The target is POP5 from the snail Biomphalaria, a protein subunit of the RNA-processing enzymes ribonuclease P and MRP. The site is a largely hydrophobic helical surface, bordered by strands and loops.

Target sequence: MVRFKNRYALCEVIVPGQENSSINFTKSKLYRAIKQSIISNHGDYGIGALDQSLRVIYINTGTRIVLIRAERKYFHMVTSAIIFIRKIGLHDVIFKTLHVGGSIRQCFKFLIKYHQKSFPSMYQSCQTEDDKIKVLESIIDACDTSTSVKALMDKIS

Starting design, a 72-residue minibinder: GEATVRDVFEEPFEELSPGMSPAQRRVFRAKLMMMAELIEQMLRGPDGDDGALTAEERRRWERLLRRAARRQ

Computed backbone of the complex, before any changes:
């Protein structure tokens, strides 16, 4: 049985030239930037279609991760519009869509798996002992992922 | 008291971070803290419809939290 559902865009926000700094995004600043881009690209029809469903669900300023919700029927307007966002406040930005999911849970699980892939490269550069590998595996297992640290390390080597 | 998801990640951070550069350490910490935040949001249950853990996932986290609490 098919019902109306939301879709979620999990995005990384890139600030050219400032890869290590936090960005002071608020949900309201991001929401307004998305609305302005929808108006520019899809007109009054686009914003009228999305007004009740468009929402910024999650922001992490330290990792520059955002999660954007919209109704499935009109979601393509969001994913296209965010490509054209060039500024939030005084900062030049680029949105990179990492994943489109059907639920917040799917997106959070993806995000945990996405970031755990960087741990083996950090481990490899540090020459971590076998006991420390077991500790990393316990983090990954605790985050309910199917990927083991050894499998990730083998892919990197 | 009760342990948090952040407490579960404390030991891995302390074990691995001394071998990292200051920049690597900052990135590692930010990622662990974000993962802890996401998991804690999911542990709060189904108030947002889409954020709940399964019963098995919740039981697994409850065991890990009890272990972390005993180590304190």

The binder's second helix lies against target Phe108, Leu111, Ile112, His115 and Phe119, and the loop after it reaches target Tyr8 and Ile104. All structures and binding effects here are computed, not measured, and may be mistaken. Each mutant is made from, and compared with, the best design so far, called the incumbent.

What effect does A30Y have on how well the binder recognises the target?

Prediction: Recognition suffers. Binder Ala30, in the second helix, only grazes target Thr63, and with tyrosine there the binder cannot be placed reliably. The ring may be too bulky to fit beside this target loop.

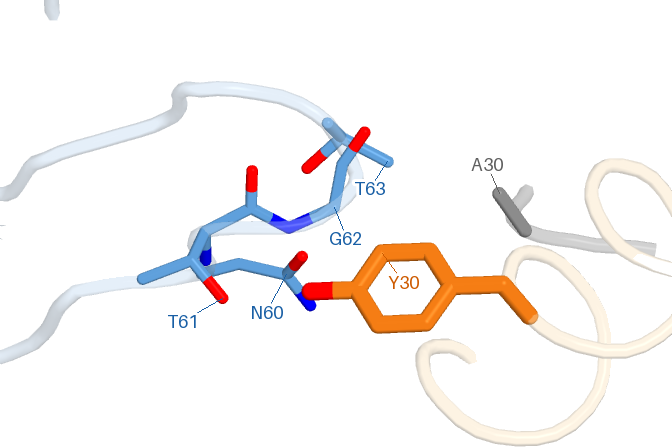
A30Y is overlaid on the earlier pose, with the old side chain gray, the new one orange, and target Asn60, Thr61, Gly62 and Thr63 blue. Throughout, dashed lines are the polar contacts of just the one model drawn; the text counts only contacts that most of the models share.

Will the target be bound less tightly after L16I and K31L?

Prediction: Yes, less tightly. Binder Leu16, in the first helix, has no lasting target contact, whereas Lys31, in the second, rests against target His115 and hydrogen-bonds to Ser118. The mutant's position is uncertain. Leucine cannot supply that hydrogen bond, a plausible cost, but the effects of the two swaps cannot be separated.

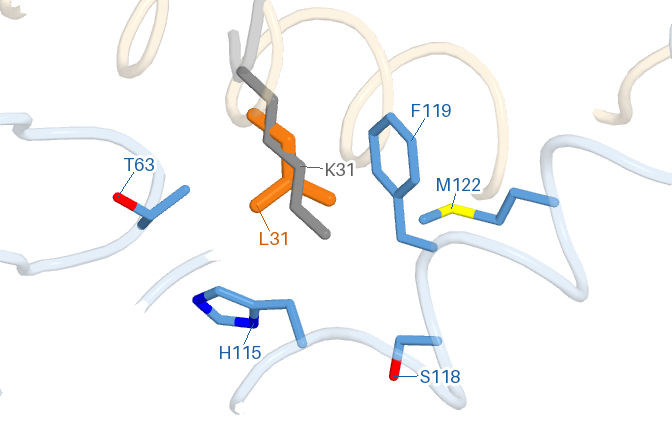
K31L is shown with target Thr63, His115, Ser118, Phe119 and Met122.

Does K31E improve binding, or is it a liability?

Prediction: It's a liability. No dependable bound arrangement emerges. Glutamate is shorter than lysine, opposite in charge and unable to donate a hydrogen bond, so it probably cannot reproduce the fit against target His115 and Ser118.

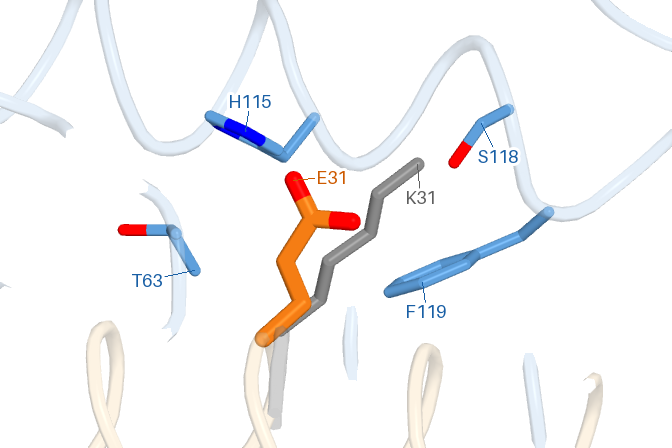
K31E is overlaid on the earlier pose near target His115, Ser118 and Phe119.

How does A52S affect recognition of the target?

Prediction: Recognition worsens. Binder Ala52 sits in the loop between the second and third helices and just brushes target Arg105. Serine adds only a hydroxyl, yet the binder's placement becomes doubtful. So faint a contact does not explain the loss.

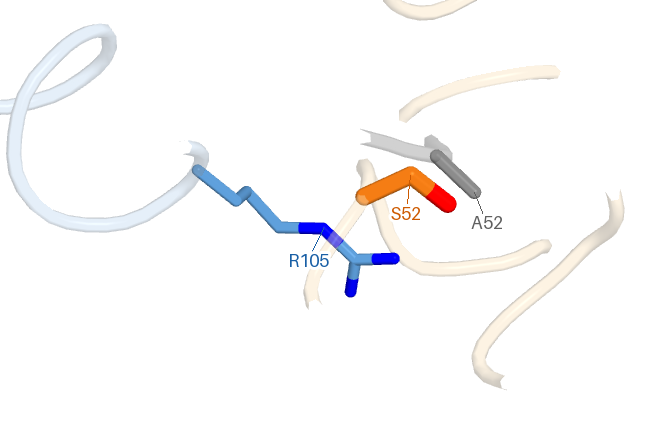
A52S is overlaid on the earlier pose beside target Arg105.

Will F28Y loosen the binder's hold on the target?

Prediction: No, the hold is about equally tight. Binder Phe28, in the second helix, lies against target Phe119. Tyrosine keeps the aromatic ring and might pack similarly, though the mutant's geometry is too uncertain to tell. The starting design remains the incumbent.

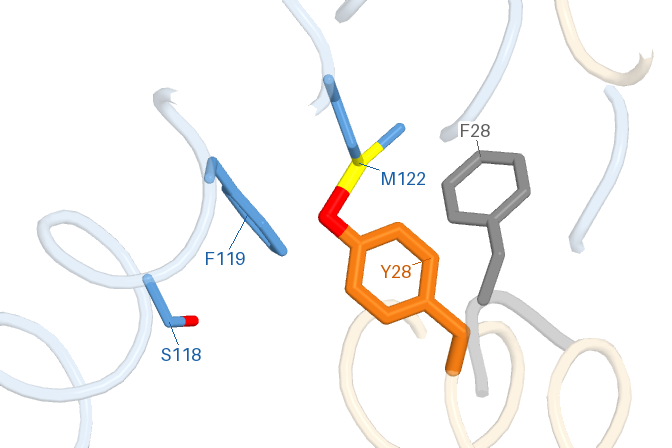
F28Y is shown with target Ser118, Phe119 and Met122.

Is P12V a help to binding or a liability?

Prediction: It improves binding greatly. Binder Pro12, in the first helix, makes no consistent contact, but valine nestles against target Leu136. The binder shifts, bringing its Val27 and Lys31 onto target Met122 and its Leu32 onto target Leu136. Proline lacks the backbone NH that helices use for hydrogen bonding, so valine may both steady the helix and offer a better hydrophobic surface. This mutant becomes the incumbent.

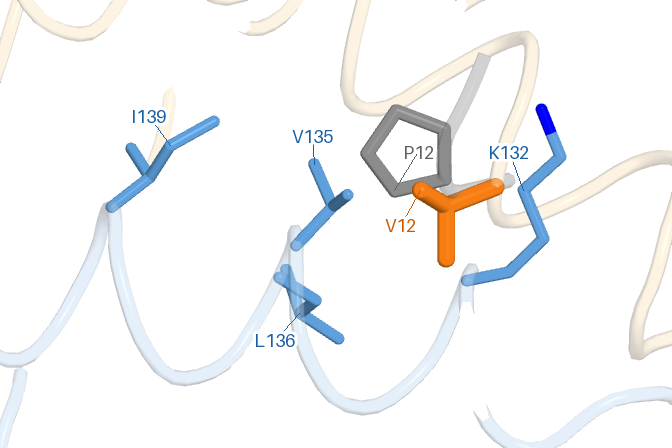
P12V is shown with target Lys132, Val135, Leu136 and Ile139.

What does V27R do to recognition of the target?

Prediction: Recognition suffers. Binder Val27, in the second helix, touches target Met122, while arginine finds no stable partner. Binder Met20, Leu32 and Met35 also part from target Met122, Leu136 and His115, respectively. A long, charged side chain seems ill suited to this nonpolar patch.

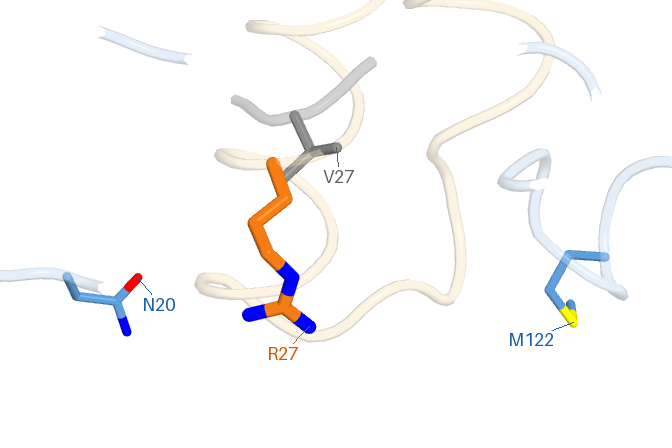
V27R is shown with target Asn20 and Met122.

Will the target be held less tightly after V12F and K31Y?

Prediction: Yes, far less tightly. In the incumbent, binder Val12 meets target Leu136, and binder Lys31 lies among target His115, Phe119 and Met122 while hydrogen-bonding to Ser118. The mutant yields no trustworthy complex. Either new ring could crowd the interface, and neither can be blamed alone.

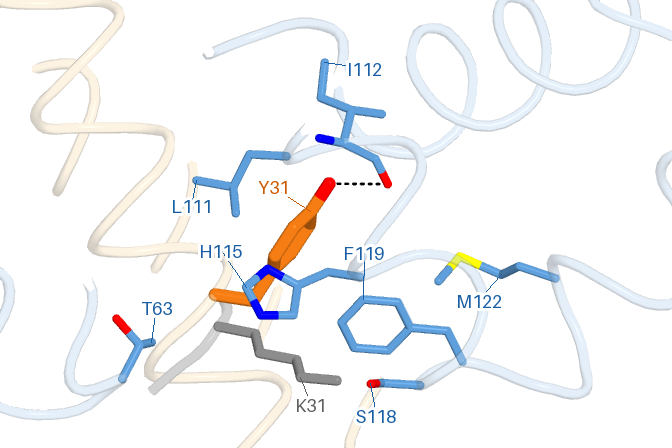
K31Y is shown amid target residues including His115, Ser118, Phe119 and Met122.

Do L32W and M42G together improve binding, or are they a liability?

Prediction: They are a severe liability. Both positions are in the second helix, where binder Leu32 contacts target Phe119 and Leu136, and binder Met42 contacts target Arg105 and Phe108. Where the mutant sits is unclear. Tryptophan may overfill its space, while glycine removes a side chain and tends to weaken helices; either or both could be responsible.

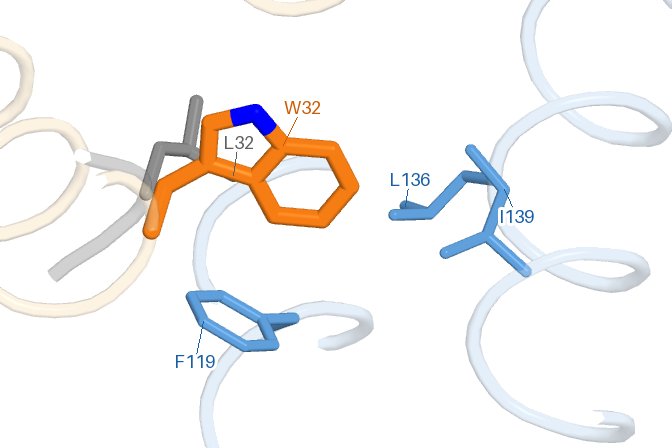
L32W is shown with target Phe119, Leu136 and Ile139.

How well does the binder recognise the target after E15R and G45A?

Prediction: Recognition improves. In the first helix, binder Glu15 leans on target Lys132, whereas arginine lies against target Asp130 and forms a salt bridge with it. Binder loop position 45 has no steady contact before or after, though alanine could stiffen the loop. Binder Asp50 gains a backbone hydrogen bond to target Ile104, while binder Val27, Leu32 and Met35 lose touch with target Met122, Leu136 and His115, respectively. The credit cannot be divided, and both swaps join P12V in the new incumbent.

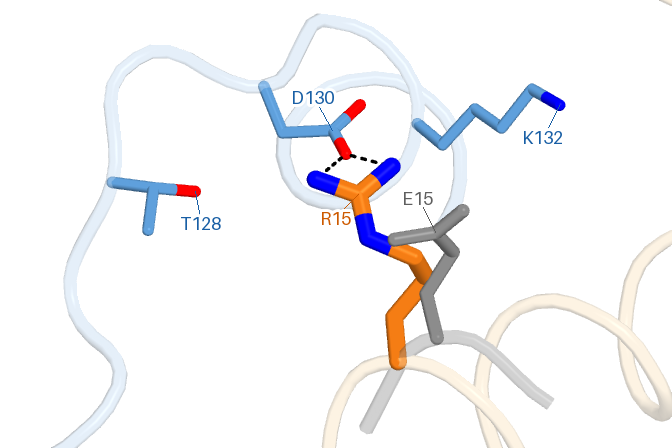
E15R is shown with target Thr128, Asp130 and Lys132.

Will the target be bound less tightly when A52S is made in this incumbent?

Prediction: Yes, much less tightly. Serine, like alanine, only skims target Arg105. Elsewhere, binder Lys31 leaves target Phe119, and binder Arg60 gains a hydrogen bond to the backbone of target Asp141. These changes hardly account for so large a drop; the hydroxyl may disturb the loop's own shape.

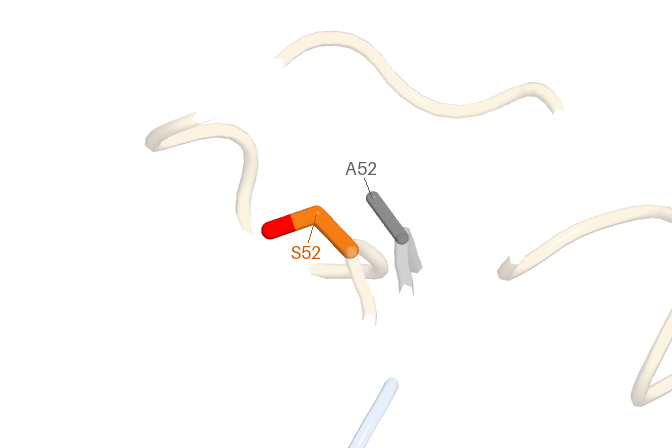
A52S is shown with no target residue near enough to draw.

Do D50L and L64M help binding or hinder it?

Prediction: They hinder it badly. Binder Asp50, in the loop, hydrogen-bonds to target Tyr8, fits against Tyr8, Ser103 and Ile104, and pairs backbone to backbone with Ile104 and Arg105. Leucine keeps only the Ile104 packing and the Arg105 bond. In the third helix, binder Leu64 rests on target Ser138, while methionine scarcely reaches target Val149. The binder shifts, and new contacts with target Asn20, Gly62 and Arg105 do not compensate. Losing the aspartate's polar network is a likely cause, though that swap is not tested alone.

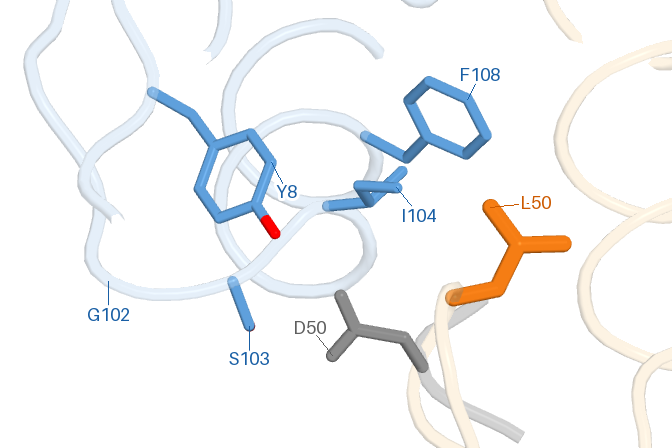
D50L is shown with target Tyr8, Gly102, Ser103, Ile104 and Phe108.

What is the effect of K31H on recognition?

Prediction: Recognition declines. Histidine still meets target His115 and Phe119 and adds Thr63, but the hydrogen bond to Ser118 is gone. The binder moves, gaining packing at target Gly62, Tyr58 and Phe108 and losing some at Tyr123, Phe119 and Ile112. Every mutant that replaces binder Lys31 fares worse, which suggests that its long, flexible stem and hydrogen-bonding tip suit this spot.

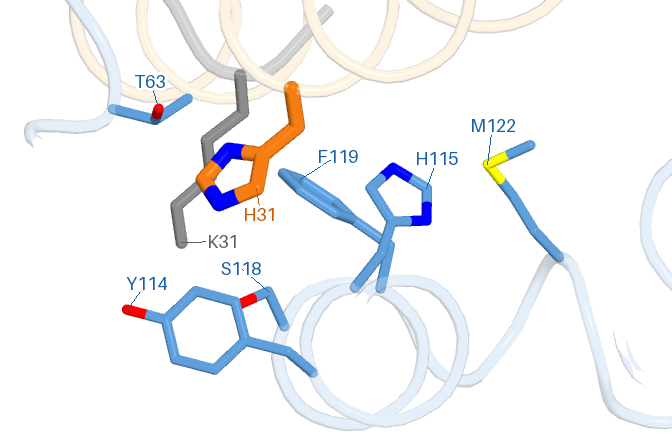
K31H is shown with target Thr63, Tyr114, His115, Ser118, Phe119 and Met122.

Will L38Y weaken the binder's grip?

Prediction: Yes, by a wide margin. Binder Leu38, in the second helix, is enclosed by target Tyr58, Phe108, Leu111 and Ile112. With tyrosine, no convincing placement is found. This hydrophobic pocket probably has little room for a rigid ring with a polar hydroxyl.

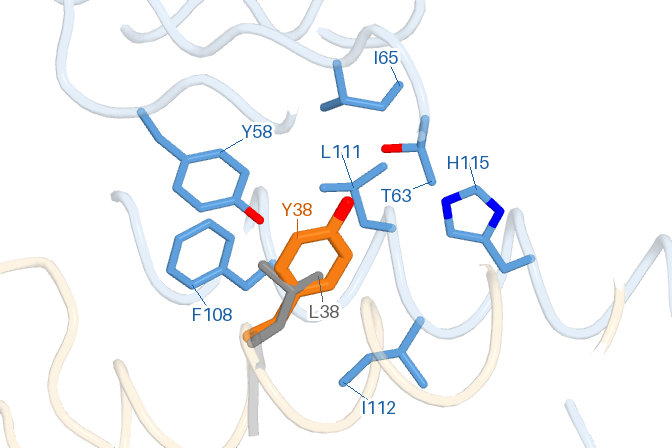
L38Y is shown amid target residues including Tyr58, Phe108, Leu111 and Ile112.

Does V8M improve binding, or is it a liability?

Prediction: Neither; it's essentially neutral. Binder Val8, in the first helix, has no regular target partner, and the longer methionine reaches target Ile139. The added contact brings no clear benefit, perhaps because immobilising a flexible side chain has its own cost. The swap is not kept.

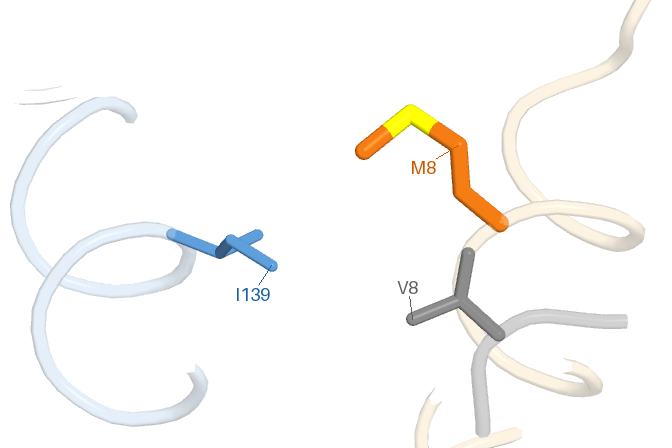
V8M is shown beside target Ile139.

How does recognition respond to A52G?

Prediction: It suffers greatly. Glycine still has only glancing contact with target Arg105, but the binder shifts. Its Lys31 and Met42 come away from target Phe119 and Arg105, respectively, and its Asp50 loses the backbone bond to target Ile104. Since serine also does poorly here, alanine may be favoring a loop shape that the rest of the interface relies on.

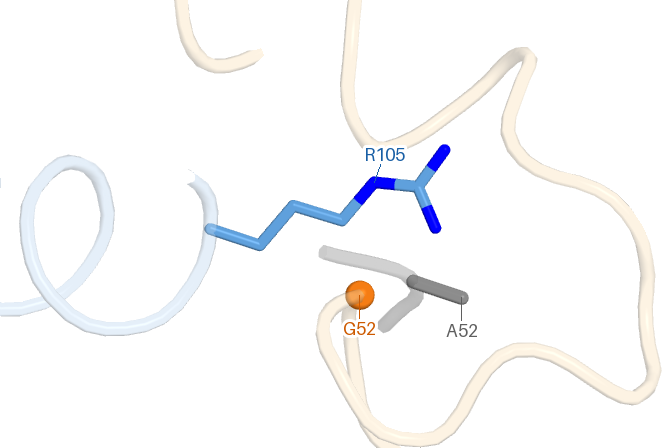
A52G is shown near target Arg105, with the old binder overlaid on the new pose.

Will the target be bound less tightly after A30I?

Prediction: No, more tightly. Binder Ala30 hardly reaches target Gly62 and Thr63, whereas isoleucine settles against Gly62, although binder Met34 loses contact with target Ile65. Glycine leaves the target backbone exposed, and a medium-sized aliphatic group may cover it without the crowding suspected for tyrosine in the starting design. The swap is kept.

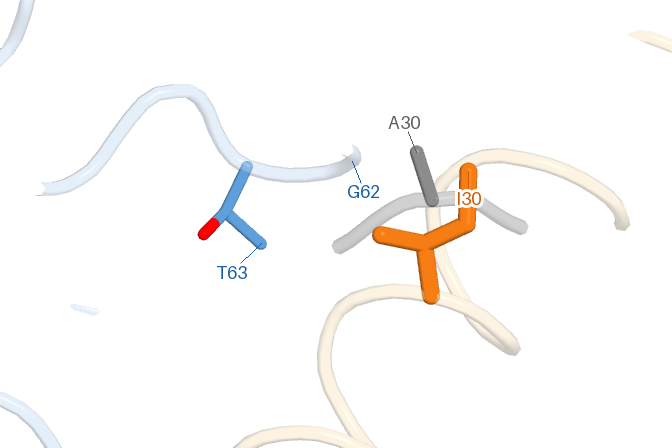
A30I is shown with target Gly62 and Thr63.

The best design overall carries P12V, E15R, A30I and G45A. It is predicted to bind far better than the start, with a confidently modelled interface.

Final sequence: GEATVRDVFEEVFERLSPGMSPAQRRVFRIKLMMMAELIEQMLRAPDGDDGALTAEERRRWERLLRRAARRQ

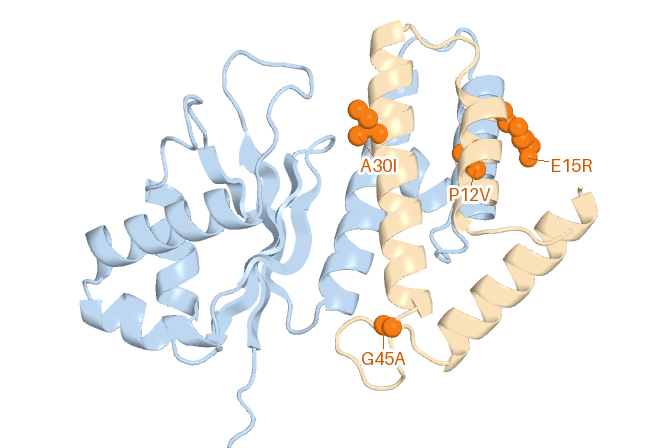
The whole final complex has the target in pale blue, the binder in pale orange and the side chains changed from the start as orange spheres.

The predictions favor a binder whose second helix presents a closely fitted hydrophobic face. Binder Met34, Met35, Leu38, Ile39 and Met42 cover the surface around target Phe108, Leu111 and Ile112, while binder Met20, Val27, Phe28 and Leu32 cover target Phe119, Met122 and Tyr123. Polar contacts frame this face: binder Lys31 with target Ser118, binder Glu37 with target Tyr58, binder Asp50 with target Tyr8 and the backbone of Ile104 and Arg105, and binder Glu57 with target Arg105 and Lys109.

They also favor valine over proline at binder position 12, isoleucine at 30, alanine at 52, and Arg15 with Ala45 as a pair. Of these, only Ile30 is among the final complex's main contacts, so the others may act partly through the binder's shape. The changes to avoid are tyrosine at 30 or 38, arginine at 27, serine or glycine at 52, and replacing Lys31. On the weaker evidence of paired swaps, the predictions also disfavor large rings at 12 and 32 and giving up Met42 or Asp50.